# Mutational analysis of an antibody against a PEGA domain-containing protein

The antibody Fv covered a surface formed mainly by β-strands on its target, a PEGA domain-containing protein from unclassified Acidobacteriota. This surface combined a cluster of acidic residues, a strand of alternating arginines and threonines, and a hydrophobic patch. All structures and binding outcomes were computational predictions, and none was measured.

Target sequence: MKLSPRLALAVLPALVLAVGGCRQHAWDGECDAVVLNTSQCAVTVFVDGWEAVTVEPDRTRTVDNIGSGRHILESKDPTGRLLERRYIELRGGEDYYWHIDSCAPQ

Starting antibody: VH: EVQLQQSGPELEKPGASVKISCMASGYTSTKYDINWVKQSNGKSLEWIGNIRFSSGRTRYNQKFKDKATLTVDKSSSTAYMQLKSLTSEDSAVYYCARYLRSSTSDDDDEYWGQGTSVTVSS VL: DIVMTQSPATLSVTPGDRVSLSCRASQSIGLLLHWYQQKSHESPRLLIKYGKTSGIPSRFSGSGSGSDFTLSINSVEPEDVGVYYCQNVGNRVYTFGSGTKLEIK

This is the structural model for those sequences.
């Protein structure tokens, strides 16, 4: 009886699930968030609770070096009202692009 | 007033290495990326990679990751690109270009070096 | 990699014409596209950043998002002769299009 077919089947499901395998480690680098504001108001962006950048109407700003992994991004209007909260996950070397086109709470 | 000054033309033999410099002047911020671009035969443009001046973080086009090495020297405000194992296919004009990328600056500014011609003969 | 396809390859025009240059991405890049002008024997120059609608000088304008982009020149001047490139700036590899050569008849 060949043991390899059963071992191969068990290994194959694990290999298919290895979406987080060696390739993820090779990509572990710093990430940026690029905020494109096409709305009519200035928008202040928070990363993981920290104030990071204010982006004027029709401008683009970059938040450097936010690390890989999970982040909470928040946007607020000039009065401090929360407009949007996003939960994101970034692979290393991957940048997040946030197009903000509204001054209304989402 | 921001200028990127690249080193002069290079004539090299196959198998040699060359190191191209890109010196920034007129602006002292280190919160920018230096991009490197290859232009072959005066027409096709290829992005080689970039380096973040403040940290030395590099990102490469996979096509060039075994050909080019990007470094910075903060004390001289100079970025470098080394090309190794030169072949005739490496003959091109190479540009450096900078983007301002920081939480405190506008991303609208971009500046280009004058280009460095590399010719690989024989 | 995202392939950037520009058309036409060459555009012959008369001064004062309104012209449009096309750039298509092989997959969506949102607004994350630059336009460059390169005149003969010069470095490229940024015209349009991130799909902004106006460039410098203001006769240059950009439109489009996702995968289909247009650079417009509302009144071509003789000094506009050169090659125009689009570039994907939203993915890990910032690929250029093959360029559109603008020439005056």
């Amino acid at each position: 009886m060949k043991l390899s077919p059963r071992l191969a089947l068990a290994v194959l499901p694990a290999l298919v699930l290895a979406v987080g395998g060696c390739r993820q480690h090779a990509w572990d680098g710093e990430c940026d968030a690029v905020v494109l504001n096409t709305s009519q108001c200035a928008v202040t962006v928070f990363v993981d609770g920290w104030e990071a950048v204010t982006v004027e109407p029709d401008r683009t700003r970059t938040v450097d070096n936010i690390g890989s992994g999970r982040h909470i991004l928040e946007s607020k209007d000039p009065t401090g009202r929360l407009l949007e909260r996003r939960y994101i996950e970034l692979r290393g070397g991957e940048d997040y692009y946030w197009h903000i086109d509204s001054c209304a709470p989402q | 007033e921001v200028q990127l000054q690249q080193s002069g033309p290079e004539l090299e033999k196959p198998g040699a290495s060359v190191k191209i410099s890109c010196m920034a002047s007129g602006y002292t911020s280190t919160k920018y990326d230096i991009n490197w671009v290859k232009q072959s035969n005066g027409k096709s443009l290829e992005w080689i990679g970039n380096i973040r001046f403040s940290s030395g973080r590099t990102r490469y086009n996979q096509k060039f990751k075994d050909k080019a090495t990007l470094t910075v020297d903060k004390s001289s405000s100079t970025a470098y690109m080394q090309l190794k194992s030169l072949t005739s296919e490496d003959s091109a004009v190479y540009y450096c270009a900078r983007y301002l990328r920081s939480s405190t600056s506008d991303d609208d500014d971009e500046y280009w070096g004058q280009g460095t011609s590399v010719t690989v003969s024989s | 990699d995202i392939v950037m396809t520009q058309s036409p390859a060459t555009l012959s025009v008369t001064p004062g014409d309104r012209v449009s240059l096309s750039c298509r991405a092989s997959q969506s890049i949102g607004l994350l596209l630059h336009w460059y002008q390169q005149k003969s024997h010069e470095s490229p120059r940024l015209l349009i950043k991130y799909g902004k609608t106006s460039g410098i000088p203001s006769r240059f304008s950009g439109s489009g998002s996702g995968s289909d982009f247009t650079l417009s020149i509302n009144s071509v001047e003789p000094e506009d002769v050169g090659v125009y490139y689009c570039q994907n700036v939203g993915n890990r590899v910032y690929t250029f299009g093959s360029g559109t050569k603008l020439e005056i008849k």

Numbering runs sequentially along each chain and follows no antibody scheme. H: and L: mark the heavy and light chains, and unprefixed residues belong to the target.

Initially, heavy-chain arginines paired with Asp32, Asp64 and Asp95, while aspartates in CDR-H3 lay along the strand from Arg59 to Thr62. The light chain covered Leu36, Tyr97 and His99. Each candidate was made from, and compared with, the working design, meaning the best found so far.

## 1. Position H:99

The first mutation was H:Tyr99 to Asp, at a CDR-H3 position with no stable target contact. The candidate scored above the starting antibody and became the working design. The aspartate made no stable contact either, so any benefit was probably indirect. Elsewhere, H:Arg57 gained a hydrogen bond to Gly29 and H:Ser103 one to Arg61, while H:Asp106 lost its salt bridge with Arg59.

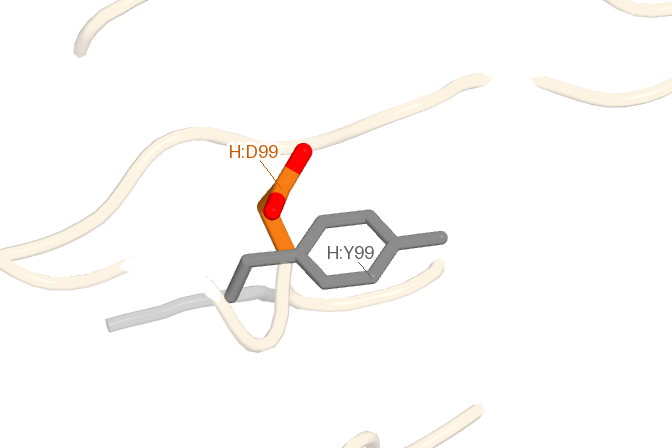
H:Tyr99 to Asp, with the old side chain gray and the new one orange; target residues, blue in other close-ups, are too distant to appear. Only one of the repeated predictions is pictured each time, with dashes for its possible hydrogen bonds; some don't hold up in repeat predictions, and the text doesn't count them.

## 2. Positions H:29, H:105 and L:53

This candidate combined H:Ser29 to Phe, H:Ser105 to Asp and L:Thr53 to Phe. Of the old residues, only H:Ser105 reached the target, grazing Arg61. Predicted affinity increased, and all three mutations were carried forward.

L:Phe53, in CDR-L2, lay against Leu36, Asn37, Thr38, Asp58, Arg59 and Thr60, whereas the other two positions gained nothing. A broad ring covering surface beyond threonine's reach was the likeliest explanation, although this mutation was not tested alone.

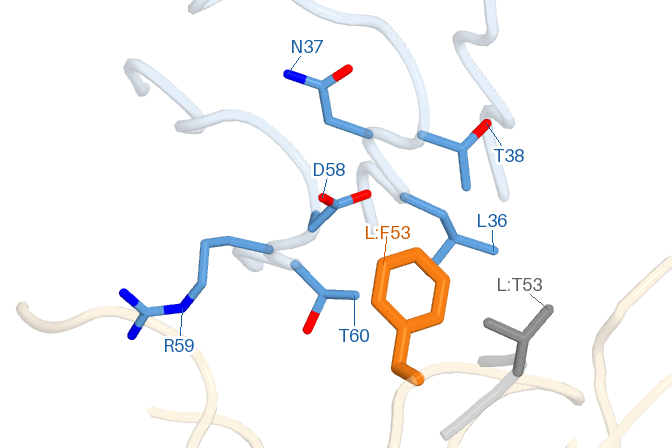
L:Thr53 to Phe beside Leu36 to Thr38 and Asp58 to Thr60, with the old binder superimposed on the new pose.

## 3. Position H:105

Mutating H:Asp105 to Phe replaced a residue that only brushed Arg61. The candidate scored about level with the working design, which was retained. Phenylalanine made equally marginal contact, suggesting that neither charge nor bulk mattered much here.

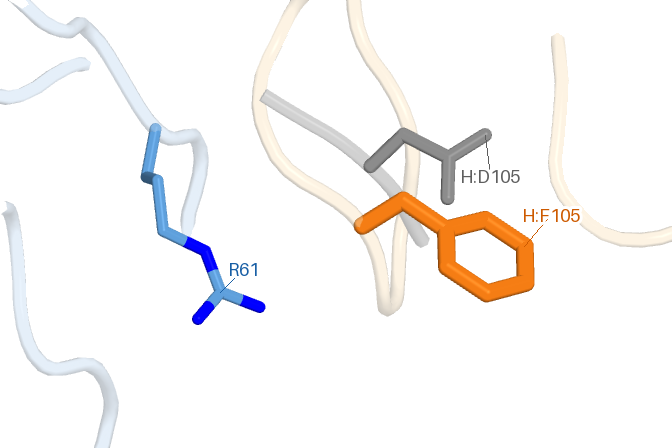
H:Asp105 to Phe near Arg61.

## 4. Positions H:103 and H:107

H:Ser103 to Arg was paired with H:Asp107 to Asn. The serine had rested against Asp64, while the aspartate had hydrogen-bonded to Thr60 and Thr62 and contacted Arg61. The pair was predicted to destabilize the complex and was dropped.

H:Arg103 bonded to Arg61 through its backbone, but H:Asn107 held no stable contact, and H:Asp106 lost its salt bridge with Arg61. A less acidic loop plausibly suited this basic strand less well, though either mutation could have been responsible.

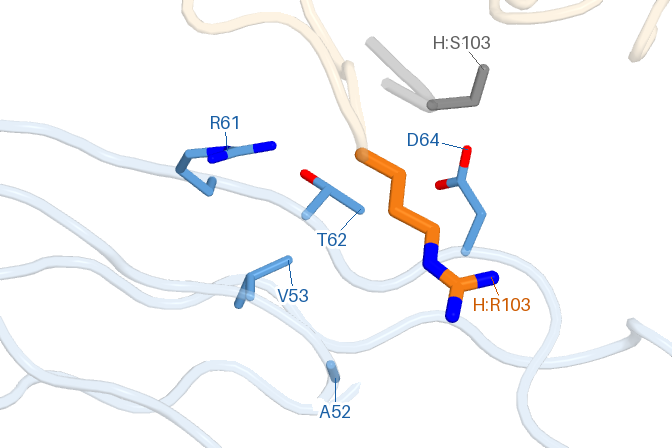
H:Ser103 to Arg near Arg61, Thr62 and Asp64.

## 5. Positions H:105, L:31 and L:92

Here H:Asp105 to Phe accompanied L:Leu31 to Asn and L:Arg92 to Asp. The aspartate had grazed Arg61, the leucine had contacted His99, and the arginine had bonded to the Gly92 backbone near Arg91. The candidate scored far below the working design and was discarded.

H:Phe105 and L:Asn31 made only glancing contacts. L:Asp92 hydrogen-bonded to Asp95 and Tyr97 but brought its negative charge close to that of Asp95. Since H:Phe105 had been neutral alone, this repulsion or the loss of leucine's packing was the more likely cause.

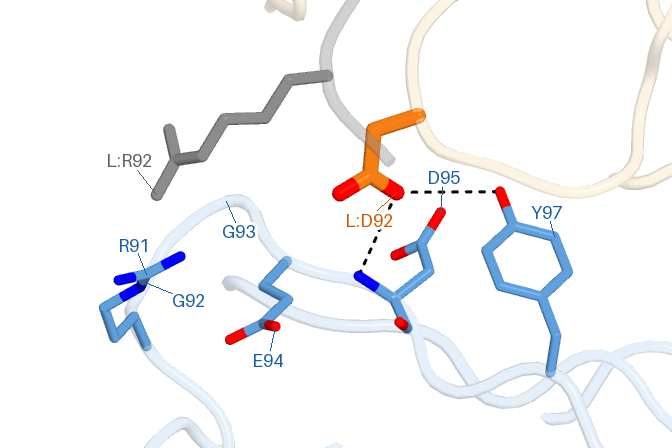
L:Arg92 to Asp beside Arg91 to Asp95 and Tyr97.

## 6. Positions H:57, L:89 and L:91

The mutations were H:Arg57 to Glu, L:Val89 to Thr and L:Asn91 to Ser. The arginine had engaged Asp32 and the Gly29 backbone, the valine backbone had bonded to Tyr97, and the asparagine had no regular partner. Far inferior by the score, the candidate was rejected. Its placement was too uncertain to assign contacts, but reversing a charge beside Asp32 was a plausible cause.

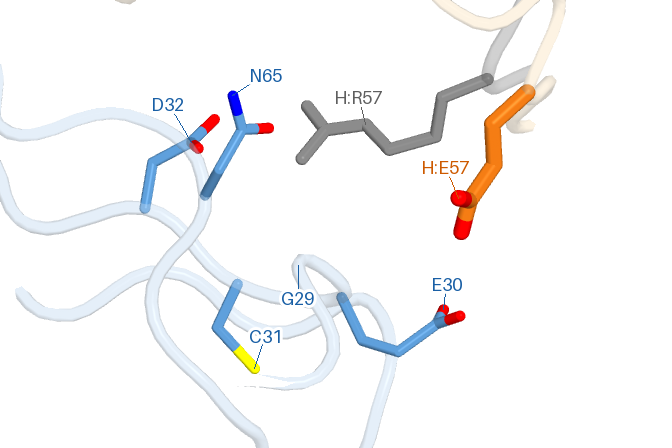
H:Arg57 to Glu near Gly29, Glu30 and Asp32, with the candidate superimposed on the earlier pose.

## 7. Positions H:103 and L:31

H:Ser103 to Asp and L:Leu31 to Ile altered residues that contacted Asp64 and His99, respectively. Predicted affinity was essentially unchanged, and neither was kept. H:Asp103 lay against Arg59 and hydrogen-bonded to Thr60 and Arg61, while L:Ile31 covered Leu36 and His99. Losses elsewhere, including the salt bridge between H:Asp106 and Arg61, may have offset these gains.

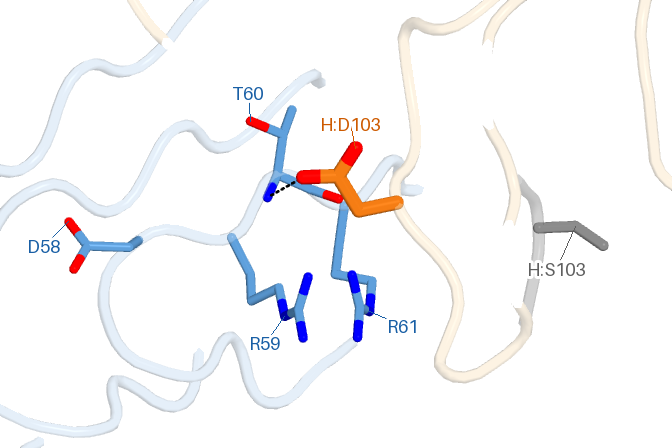
H:Ser103 to Asp beside Asp58 to Arg61, with the old binder superimposed on the new pose.

## 8. Positions H:57 and L:53

H:Arg57 to Ser replaced a partner of Gly29 and Asp32, and L:Phe53 to Leu replaced the ring spanning the Leu36 and Thr60 strands. The candidate was predicted to bind much more weakly and was set aside.

H:Ser57 hydrogen-bonded to Glu30 but could not supply the salt bridge, and L:Leu53 made no persistent contact. Hydrophobicity alone thus seemed unable to reproduce the ring's packing, although the costs of the two mutations could not be separated.

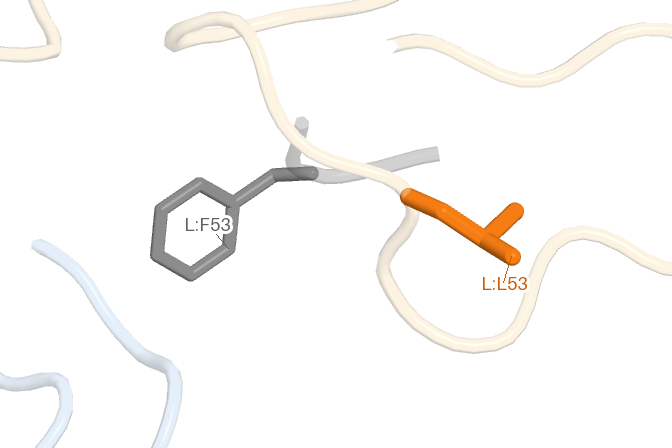
L:Phe53 to Leu, with the old binder superimposed on the new pose and no target residue near enough to draw.

## 9. Positions H:53 and L:33

H:Phe53 to Pro in CDR-H2 and L:Leu33 to Val in CDR-L1 changed residues without stable target contacts. The candidate was superior by the score and became the working design. Neither new residue engaged the target, and H:Ser103 loosened from Asp64, so the contacts did not explain the gain. Both positions adjoined interface residues and may have influenced loop shape.

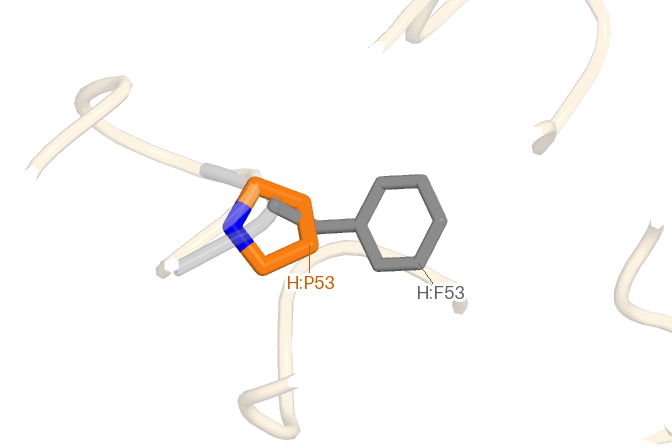
H:Phe53 to Pro, with no target residue near enough to draw.

## 10. Position H:101

H:Arg101 to Val removed a side chain that formed salt bridges with Asp32 and Asp95 and lay against Val34 and Thr62. Predicted affinity decreased sharply, so the arginine stayed. Valine contacted only Thr60, and H:Asp107 lost part of its hold on that strand. A short, neutral side chain apparently could not replace arginine's reach and charge.

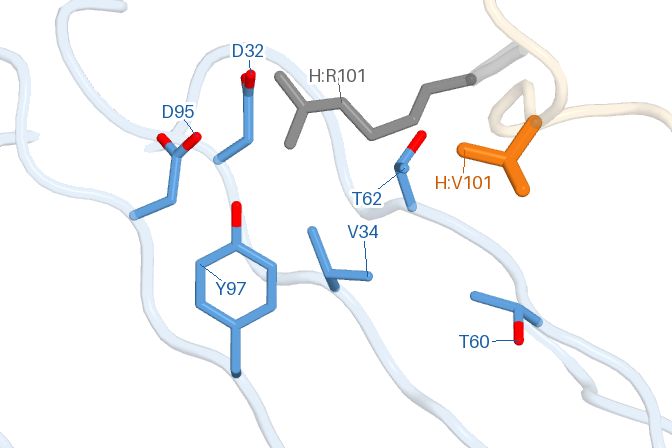
H:Arg101 to Val among Asp32, Val34, Thr60, Thr62, Asp95 and Tyr97.

## 11. Positions H:57, H:103 and H:106

This candidate carried H:Arg57 to Ile, H:Ser103 to Arg and H:Asp106 to Phe. In the working design, these residues had respectively engaged Gly29 and Asp32, grazed Asp64, and formed salt bridges with Arg59 and Arg61. The mutations were predicted to destabilize the complex greatly and were not adopted.

H:Ile57 merely rested on Gly29, and H:Phe106 on Arg61, while H:Arg52 lost Asp64. H:Arg103 gained a salt bridge with Asp32, which seemingly could not compensate for the charge pairs removed.

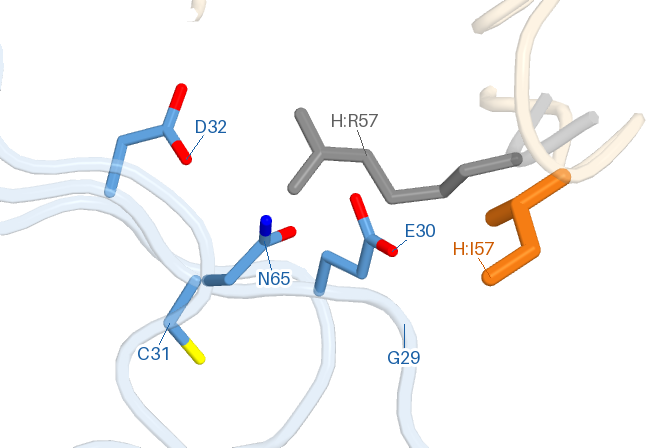
H:Arg57 to Ile near Gly29, Glu30, Asp32 and Asn65.

## 12. Positions H:52, L:32 and L:94

H:Arg52 to Gly was combined with L:Leu32 to Trp and L:Tyr94 to Ser. The arginine had paired with Asp32 and Asp64 and hydrogen-bonded to Asn65. The leucine had contacted Tyr97, and the tyrosine had skimmed Asp95 and Tyr97. The candidate scored far below the working design and was dropped.

L:Trp32 covered Val34, Leu36 and Tyr97, but the other new residues had no stable contacts. Loss of the arginine probably outweighed any benefit from the larger ring.

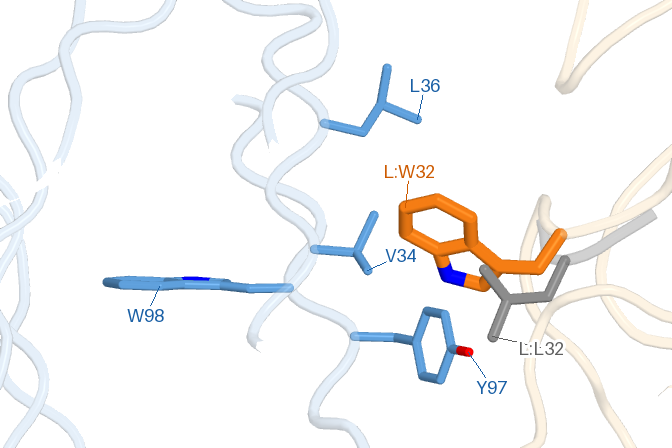
L:Leu32 to Trp beside Val34, Leu36, Tyr97 and Trp98.

## 13. Position H:52

H:Arg52 to Glu, made alone, reversed the charge facing Asp32, Asp64 and Asn65. Binding was predicted to be far weaker, and the arginine was retained. No reliable binding geometry emerged. Repulsion probably contributed, while the preceding glycine candidate suggested that simply removing the arginine was also costly.

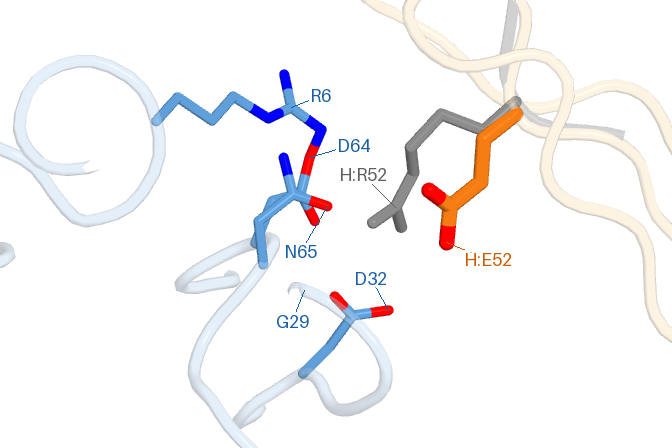
H:Arg52 to Glu near Asp32, Asp64 and Asn65, with the candidate superimposed on the earlier pose.

## 14. Position L:49

L:Lys49 to Gly removed a framework side chain that scarcely reached Thr60. The candidate was inferior by the score and was not kept. Glycine made no stable contact, H:Asp106 lost its salt bridge with Arg61, and H:Asp107 lost a hydrogen bond to Thr60. The lysine may therefore have helped position the acidic CDR-H3 loop.

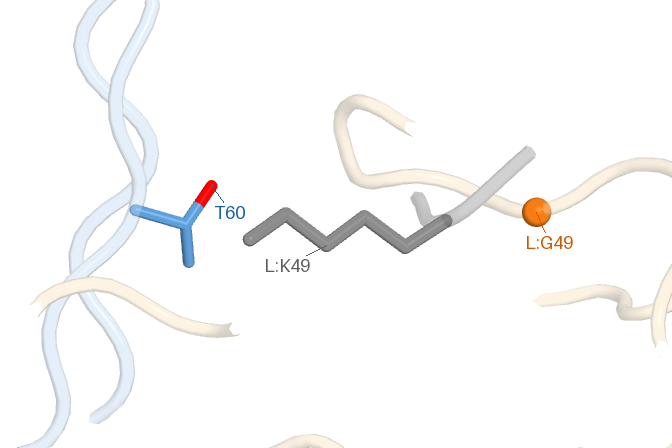
L:Lys49 to Gly near Thr60.

## 15. Position L:92

L:Arg92 to Lys conserved the charge of a residue that by then only brushed Gly92, Gly93 and Glu94. Predicted affinity hardly moved, and the working design stood. Lysine had no persistent partner, consistent with a peripheral position that tolerated either basic residue.

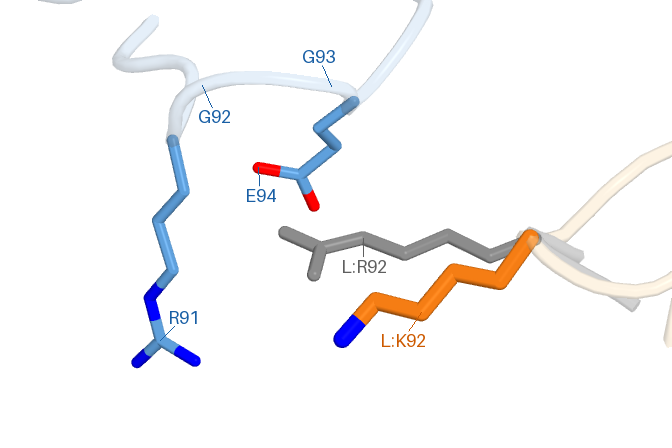
L:Arg92 to Lys near Arg91, Gly92, Gly93 and Glu94.

## The resulting design and the target's preferences

Candidate 9 was the best overall, scoring far above the starting antibody with a confidently predicted interface. It carried H:Ser29 to Phe, H:Phe53 to Pro, H:Tyr99 to Asp, H:Ser105 to Asp, L:Leu33 to Val and L:Thr53 to Phe.

Final antibody: VH: EVQLQQSGPELEKPGASVKISCMASGYTFTKYDINWVKQSNGKSLEWIGNIRPSSGRTRYNQKFKDKATLTVDKSSSTAYMQLKSLTSEDSAVYYCARDLRSSTDDDDDEYWGQGTSVTVSS VL: DIVMTQSPATLSVTPGDRVSLSCRASQSIGLLVHWYQQKSHESPRLLIKYGKFSGIPSRFSGSGSGSDFTLSINSVEPEDVGVYYCQNVGNRVYTFGSGTKLEIK

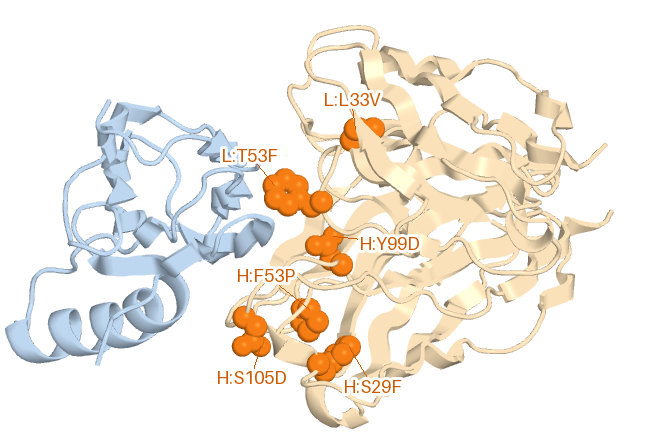
The final complex, with the target pale blue, the binder pale orange and side chains differing from the start as orange spheres.

The predictions favored matching each region of the surface with complementary chemistry. Arginines at H:52, H:57 and H:101 engaged the acidic cluster around Asp32, with single mutations supporting H:52 and H:101 most directly. H:Arg59 paired with Asp95 but was never varied. Along the basic strand, the favored residues were aspartates, at H:106 for salt bridges and H:107 for hydrogen bonds.

On the light chain, the predictions favored an aromatic ring at L:53, alongside L:Tyr50 and hydrophobic residues at L:31 and L:32, with lysine retained at L:49. They disfavored shortening the central arginines, placing acidic residues against the target's aspartates, and trading established salt bridges for hydrophobic bulk.